# Antibody Fv design against a cyanovirin-N domain protein

The target is a cyanovirin-N domain-containing protein from Botryobasidium botryosum FD-172 SS1.

Target sequence: MSFVDSSRDVHLDLDSVVLRAACQNEDGEWNESAFYLNHVLGNINGEFQWGEEDFSSSASDVRLEGDVLYATLQRVDGSLHHDAQICLGDRIRNINGGLVYVRCY

Starting Fv, numbered sequentially along each chain: VH: EVQLLESGGGLVQPGGSLRLSCAASGFTFDDTNTAWVRQAPGKGLEWVSRILSDGGGAHYADSVKGRFTISRDNSKNTLYLQMNSLRAEDTAVYYCAGGAAPPYYSIPPPSKRALGHWGQGTLVTVSS VL: DIQMTQSPSSLSASVGDRVTITCRASQSISISVAWYQQKPGKAPKLLIYKASNLQTGVPSRFSGSGSGTEFSLTISGLQPDDFATYYCQQQFQYPFTFGQGTKVEIK

Predicted starting complex, target first:
């Protein structure tokens, strides 16, 4: 289940590239939560990469639709990958009202 | 205190192999991206390789690609560099280094790519 | 690969001097630069990350600036402990190349 299924007011603050949502905790209360996407996402040759950082320094047209992040990402050769995408729900979870990055190991 | 301690260096003939180890302590190793940086005697720093904290996303300098393999074992808090087909130009002190670990309280957060923790290095000499 | 070119290769200075070391990238790298200090026989020490942010525990006489292709490290009021070799490193795209180094020597 994606964090969007237990959250509301999910949006991206474009100035700081912060994922914001009101996330439901285990008691049913709505907690405001923020997650800095640049802490966990990078751009490696025009592709999003978890565990890297600062994807937005080589990105444009950044937007969020549901739990899918879209951007135009610059490749090493200077060409652009338009509409590159990554599902944030794959690694970002709502844990008791907080947005948390989860590792695969 | 944060410590990174390299081992496994030594003298090896061209074409030989060595495996370097880096034992980490005093920080959350499994949340920290790690790298190898080398320095030939009397020369500058050369970035060699980097691996993400989860063991994925390995990248290499062109000079070592195909010959060196970076890996890590989070259960042992240890980073490795397997060096095969060694050449004289691989002679250097090899440093283990690590980036920032969560949590990141400052704005902007500390860089995961900048190397804030370093070992004292282990010498690899490739000579006939 | 992104080349990082440091200037000067070496300099001589006196205690109390203001020194500036520059680093030029072969393409725009935004603010993705770190600066390191290294003394003979020792591991490098991180001074500055993301062009201008002072690493914890580094004296405030060190400062960094720049974006795009041109970056500088400034030491205001040089101290005896600051005589060392300084390296810039780009962290924008792999491989994360270093500059060739700048040796700061006592005059």
């Amino acid at each position: 289940m994606s964090f969007v299924d237990s959250s509301r007011d999910v949006h991206l603050d474009l100035d700081s590239v912060v994922l914001r949502a009101a996330c439901q905790n285990e008691d049913g209360e709505w907690n405001e939560s923020a997650f800095y996407l640049n802490h966990v996402l990078g751009n490696i040759n025009g592709e999003f990469q978890w565990g890297e950082e600062d994807f937005s320094s080589s990105a444009s047209d950044v937007r969020l639709e549901g739990d899918v992040l879209y951007a135009t990402l610059q490749r090493v050769d200077g060409s652009l990958h338009h509409d590159a995408q990554i599902c944030l729900g794959d690694r970002i979870r709502n844990i008791n009202g907080g947005l948390v990055y989860v590792r695969c190991y | 205190e944060v410590q990174l301690l390299e081992s496994g260096g030594g003298l090896v003939q061209p074409g030989g192999s060595l495996r370097l180890s880096c034992a980490a302590s005093g920080f959350t190793f499994d949340d920290t991206n790690t790298a190898w940086v080398r320095q030939a005697p009397g020369k500058g720093l050369e970035w060699v390789s980097r691996i993400l904290s989860d063991g994925g996303g390995a990248h290499y300098a062109d000079s070592v690609k195909g010959r060196f393999t970076i890996s890590r074992d989070n259960s042992k808090n240890t980073l490795y560099l397997q060096m095969n087909s060694l050449r004289a130009e691989d002679t250097a002190v090899y440093y283990c280094a690590g980036g920032a670990a969560p949590p990141y309280y400052s704005i902007p957060p500390p860089s995961k790519r900048a190397l804030g923790h370093w070992g004292q290095g282990t010498l690899v000499t490739v000579s006939s | 690969d992104i080349q990082m070119t440091q200037s000067p290769s070496s300099l001589s200075a006196s205690v109390g001097d203001r020194v500036t070391i520059t680093c030029r990238a072969s393409q725009s790298i935004s603010i993705s630069v770190a600066w390191y200090q290294q003394k003979p026989g020792k591991a490098p020490k991180l001074l500055i990350y993301k062009a201008s942010n002072l690493q914890t525990g580094v004296p405030s006489r060190f400062s960094g600036s720049g974006s795009g292709t041109e970056f500088s490290l400034t030491i205001s009021g040089l101290q005896p402990d600051d005589f060392a070799t300084y390296y810039c490193q780009q962290q924008f795209q792999y491989p994360f190349t270093f500059g060739q180094g700048t040796k700061v020597e006592i005059k």

All structures and binding effects here are computed predictions, with no experimental measurements behind them.

## CDR-H3 and the target's acidic loop

Round 1 pairs heavy-chain R113G with light-chain S30Y. R113 forms a salt bridge with target E52 and packs against E53, while S30 grazes target S57. The variant is far inferior by the score to the starting design, the initial reference. No reliable pose emerges. Losing a positive charge beside two glutamates is a plausible cause, though the tyrosine may contribute.

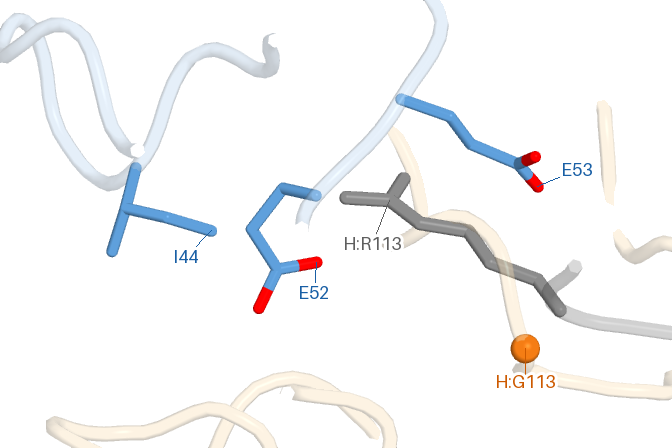
Heavy-chain R113G near target I44, E52 and E53, with the old side chain gray, the new one orange and target residues blue. These views use one predicted model apiece and draw its polar contacts as dashes; a bond that most other predictions lack is treated as absent in the text.

Round 2 combines heavy-chain D31E and R113W, changing the salt-bridge partners of target R103 and E52, respectively. The pair is predicted to diminish binding sharply, and the pose is uncertain. Glutamate keeps its charge but tryptophan cannot form a salt bridge, so suspicion again falls on losing R113.

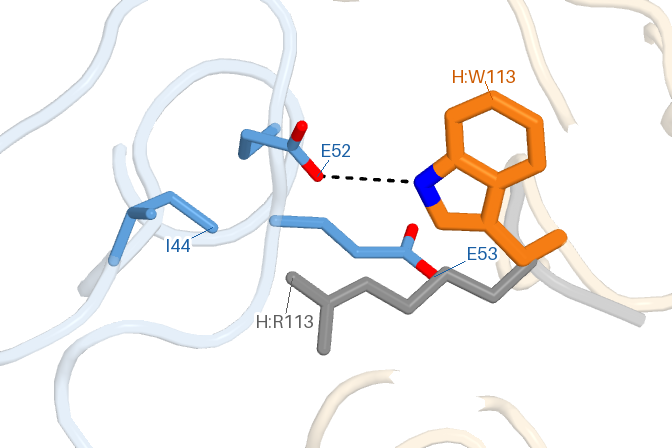
Heavy-chain R113W near target I44, E52 and E53.

Round 3 makes heavy-chain P109A and G116Q. P109 rests against target H39, and G116 has no stable target contact. This design is superior by the score and becomes the reference. A109 still rests on H39 and Q116 gains no steady partner, so the contacts leave the gain unexplained.

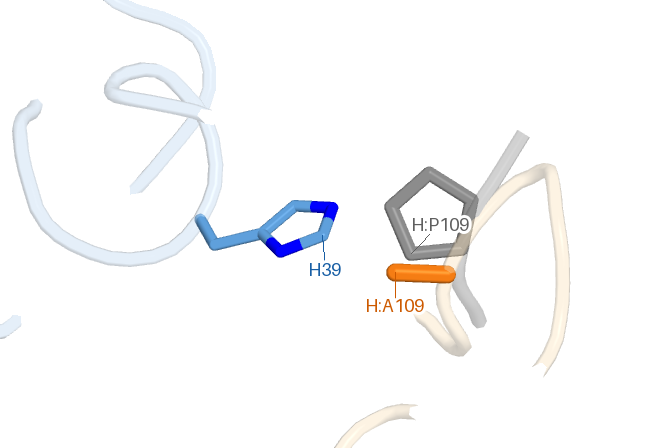
Heavy-chain P109A beside target H39.

Round 4 tries heavy-chain A101P and K112T. A101 has no lasting target contact. K112 hydrogen-bonds to the backbone of target H39, lies against E53 and bonds to it through its own backbone. The edits are predicted to boost binding, and both join the reference. T112 gives up the H39 bond but adds one to E53, which suits a short hydroxyl side chain. Heavy-chain Y104 also leaves H39. P101 has no steady partner but may help by stiffening the loop.

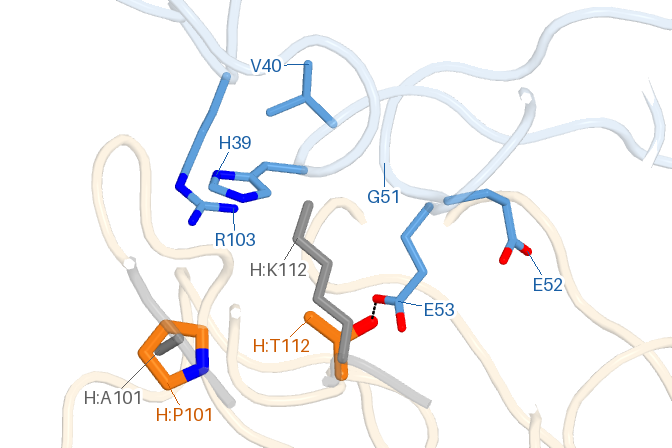
Heavy-chain K112T and A101P with target H39, V40, G51, E52, E53 and R103.

## Around target E52, E53 and R103

Round 5 introduces heavy-chain L52V and light-chain Y94L. L52 lies against target G51 and E52, while Y94 packs on target I44 and E52 and hydrogen-bonds to E52. By the score, the result is far inferior. V52 shifts to Q49 and G51, L94 keeps only I44, and heavy-chain T112 stops packing on E53. New salt bridges, from heavy-chain D54 to target R91 and light-chain K50 to target E53, do not compensate. Both edited positions lose E52, suggesting that this glutamate needs close packing and polar partners.

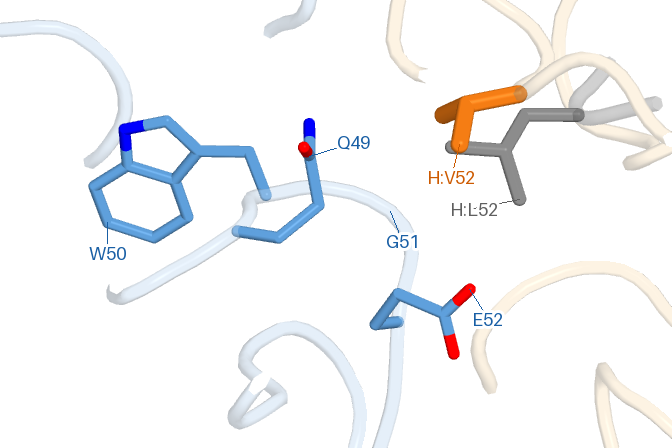
Heavy-chain L52V with target Q49, W50, G51 and E52.

In round 6, the edits are heavy-chain D31S and Y104I. D31 packs against and salt-bridges target R103, and Y104 lies on target F35, V40 and Y101. A large drop in binding is predicted, with no trustworthy pose. Serine lacks the charge and branched isoleucine may fit the ring's site poorly, and either could be responsible.

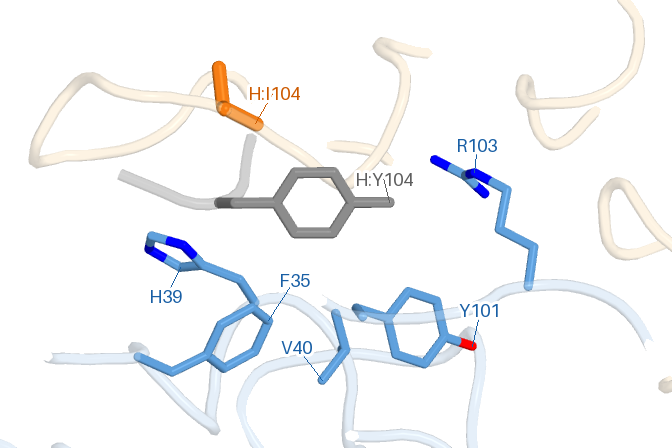
Heavy-chain Y104I, laid onto the earlier pose, with target F35, H39, V40, Y101 and R103.

Round 7 takes heavy-chain D31R and P101W, replacing that partner of target R103 and a proline with no stable contact. The variant is far inferior by the score and cannot be placed with confidence. Arginine facing arginine probably repels, and tryptophan may upset the shape of CDR-H3.

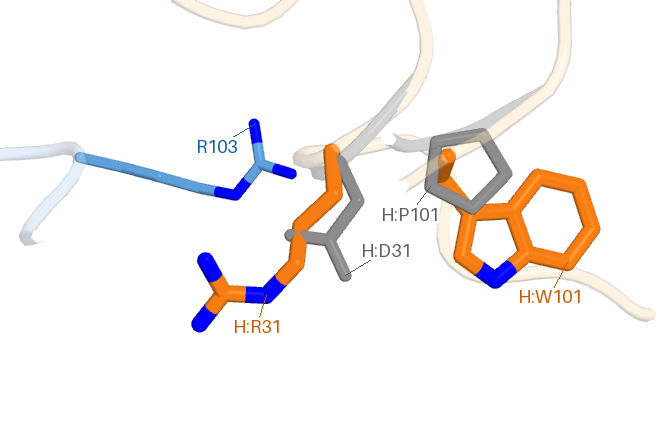
Heavy-chain D31R and P101W, laid onto the earlier pose, near target R103.

Round 8 combines heavy-chain P101Y and T112D. P101 has no steady partner, whereas T112 packs and hydrogen-bonds with target E53. These edits are predicted to diminish binding greatly, leaving the pose unresolved. Aspartate would put like charges together at E53, although a bulky ring at 101 is again a possible culprit.

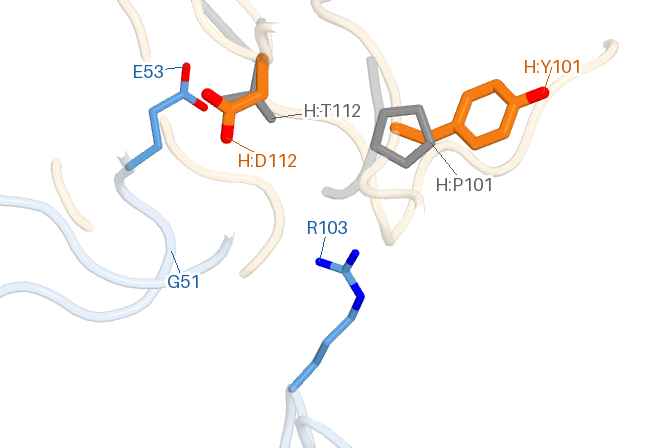
Heavy-chain T112D and P101Y, laid onto the earlier pose, with target G51, E53 and R103.

Round 9 tests heavy-chain Y104M and light-chain K50R. Y104 sits on target F35, V40 and Y101, and K50 salt-bridges target D54. The score is essentially level, so the reference stays. M104 packs against target V100 and R103 and makes a backbone-to-backbone hydrogen bond with Y101, while R50 bridges both E53 and D54. Heavy-chain residues 102, 103 and 105 gain contacts, but heavy-chain L52 and T112 lose some packing. Gains and losses may simply cancel.

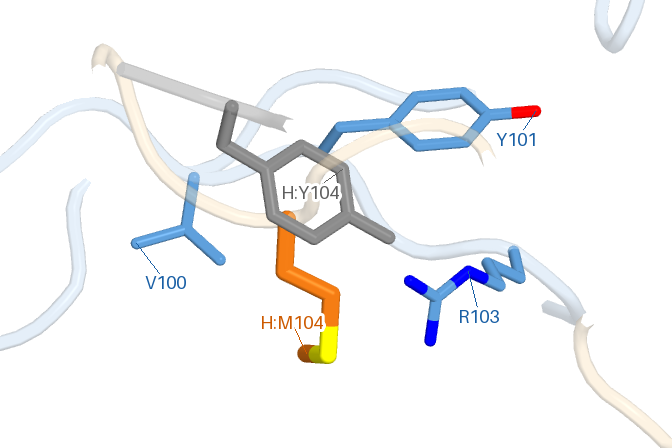
Heavy-chain Y104M with target V100, Y101 and R103, the old binder laid onto the new pose.

Round 10 pairs heavy-chain D31Y, at the salt bridge to target R103, with light-chain Q93K, where glutamine leans on target V76. Predicted binding falls steeply, and no dependable pose is found. The lost bridge may matter, as may a new charge beside a hydrophobic valine.

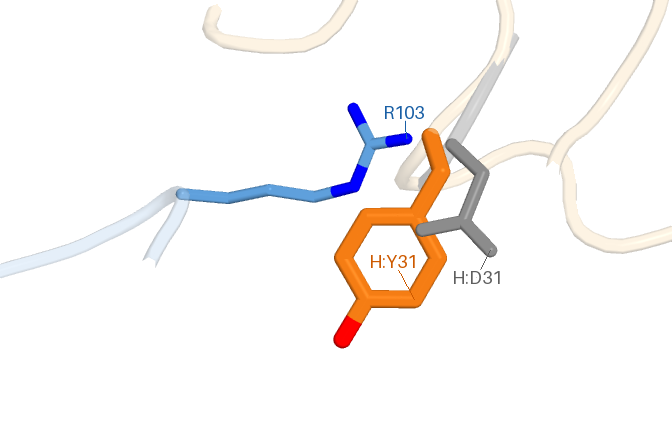
Heavy-chain D31Y, laid onto the earlier pose, beside target R103.

Round 11 makes heavy-chain N33Q and S111N. N33 only brushes target G51, and S111 hydrogen-bonds to target E53. The design is far inferior by the score, with an uncertain pose. Both replacements are polar but larger, which suggests limited room along this target loop.

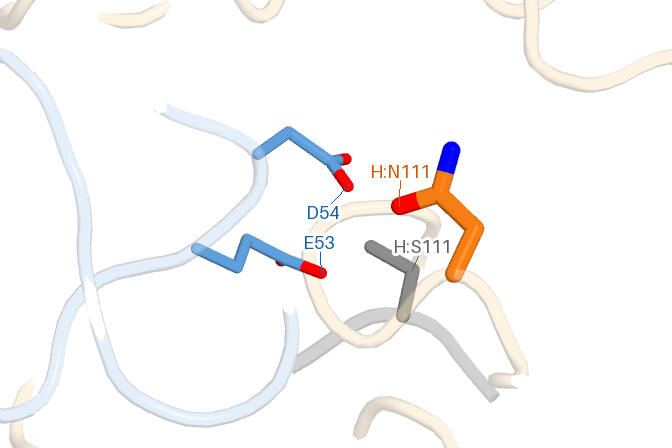
Heavy-chain S111N near target E53 and D54.

Round 12 brings heavy-chain D54P and R113Y. Heavy-chain D54 has no persistent target contact, while R113 engages target E52 and E53. The pair is predicted to diminish binding heavily and yields no convincing pose. Proline could distort CDR-H2, but glycine, tryptophan and tyrosine at 113 have all accompanied large losses, pointing to a need for the arginine.

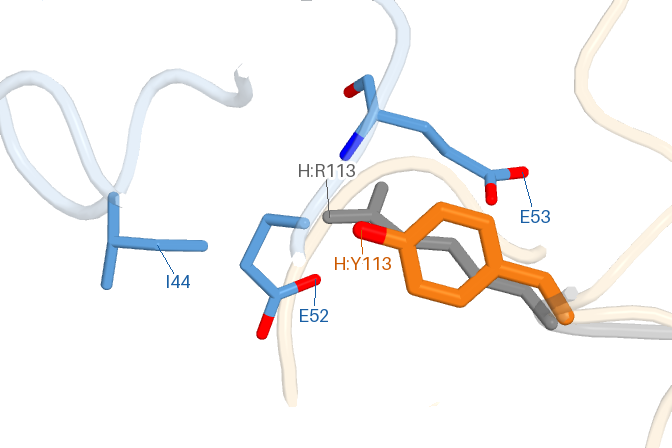
Heavy-chain R113Y, laid onto the earlier pose, with target I44, E52 and E53.

## CDR-H3 along target Y36 and Y101

Round 13 combines heavy-chain D31Y and P102A. Both original residues pack on target R103, and D31 also salt-bridges it. The variant is inferior by the score. Y31 keeps the packing without the bridge, and A102 only skims target Y101. Heavy-chain P103 and Y104 gain contacts, while T112 loses its packing on E53. The missing charge is a likely cost. Since D31Y holds a pose here, it probably does not explain round 10 alone.

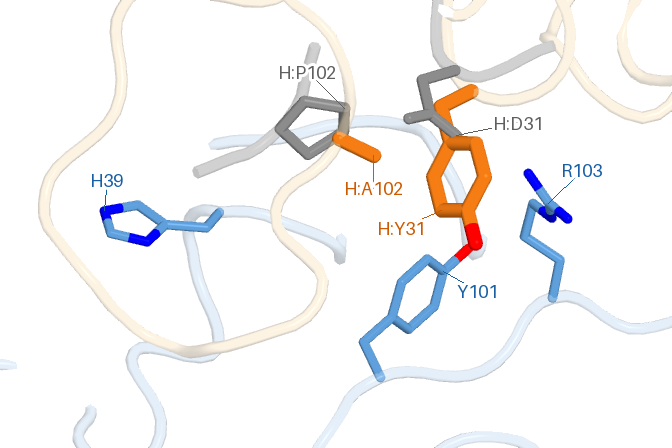
Heavy-chain D31Y and P102A with target H39, Y101 and R103.

Round 14 tries heavy-chain D30G and I107G. D30 has no steady contact in the reference, and I107 rests on target Y36. Predicted binding is about unchanged, and neither edit is kept. G30 grazes target R103, and G107 grazes Y36 and H39. Neither original side chain appears essential, unless the two effects offset each other.

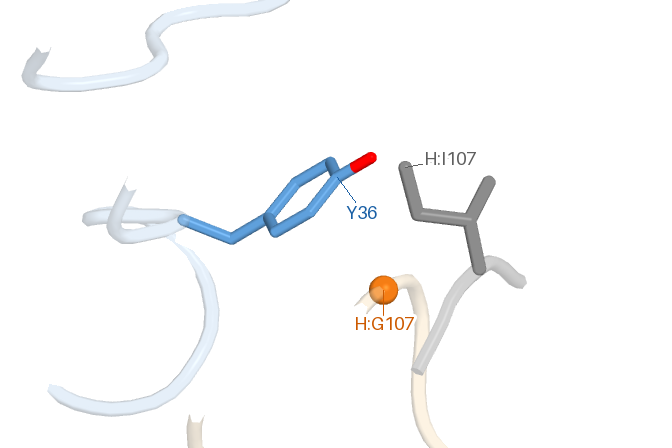
Heavy-chain I107G near target Y36, the old binder laid onto the new pose.

Round 15 introduces heavy-chain P102I and S106G. P102 packs against target R103, while S106 makes only glancing contact with target H39. The pair is predicted to boost binding and enters the reference. I102 packs on target Y101, and G106 forms a backbone-to-backbone hydrogen bond with target Y36. Heavy-chain Y104 bonds likewise with Y101, Y105 meets target V100, and the A109 backbone bonds to H39, though T112 loses its packing on E53. Glycine's flexibility and isoleucine's hydrophobic bulk may together let the loop settle against the target's strands.

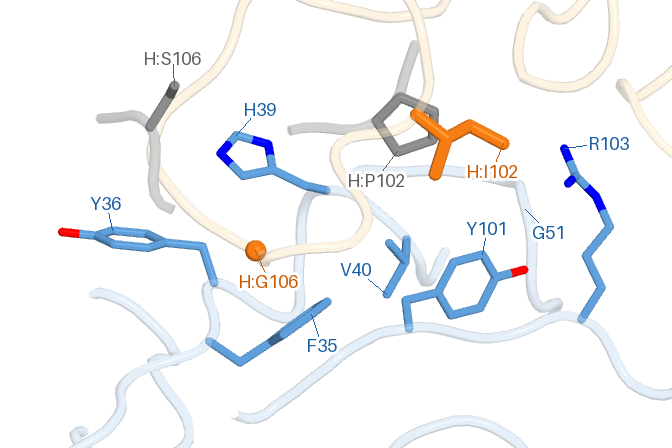
Heavy-chain S106G and P102I with target F35, Y36, H39, V40, G51, Y101 and R103, the old binder laid onto the new pose.

Round 16 makes heavy-chain Y105M and A109T. Y105 lies against target V100, and A109 makes the backbone bond to target H39. By the score, this variant is far inferior. M105 still meets V100, but T109 loses the bond and scarcely reaches H39. Threonine's branching may disturb the loop, or methionine may be a poor substitute for the ring.

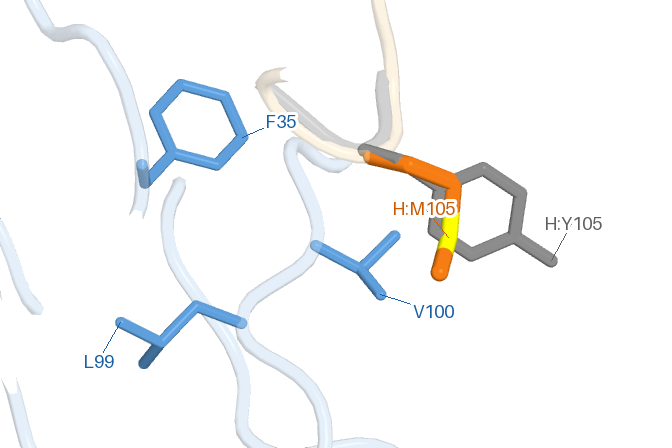
Heavy-chain Y105M with target F35, L99 and V100.

## The whole interface

The best design comes from round 15 and carries heavy-chain A101P, P102I, S106G, P109A, K112T and G116Q. It is far superior to the start by the score, and its interface is predicted with confidence.

Final sequence: VH: EVQLLESGGGLVQPGGSLRLSCAASGFTFDDTNTAWVRQAPGKGLEWVSRILSDGGGAHYADSVKGRFTISRDNSKNTLYLQMNSLRAEDTAVYYCAGGAPIPYYGIPAPSTRALQHWGQGTLVTVSS VL: DIQMTQSPSSLSASVGDRVTITCRASQSISISVAWYQQKPGKAPKLLIYKASNLQTGVPSRFSGSGSGTEFSLTISGLQPDDFATYYCQQQFQYPFTFGQGTKVEIK

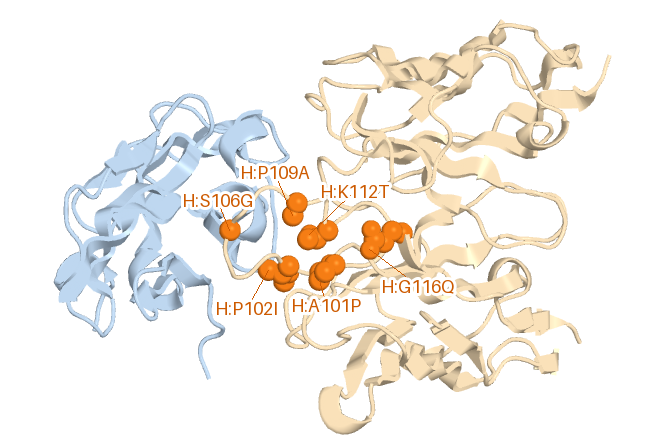
The final complex, with the target pale blue, the binder pale orange and side chains that differ from the start as orange spheres.

Because edits came in pairs, individual preferences are inferences. At the target's acidic loop, the predictions favor positive charges and hydrogen-bond donors. Heavy-chain R113 and R50 and light-chain Y94 surround E52, with heavy-chain L52 packed alongside. The small hydroxyl residues heavy-chain S111 and T112 serve E53, and light-chain K50 pairs with target D54. Target R103 appears to want aspartate at heavy-chain 31.

Along target Y36, H39, V100 and Y101, the predictions favor hydrophobic packing and backbone hydrogen bonds from heavy-chain I102, Y104, Y105, G106 and A109. They argue against removing heavy-chain R113 or D31, placing like charges opposite E53 or R103, stripping packing from E52, and putting large aromatic rings at heavy-chain 101.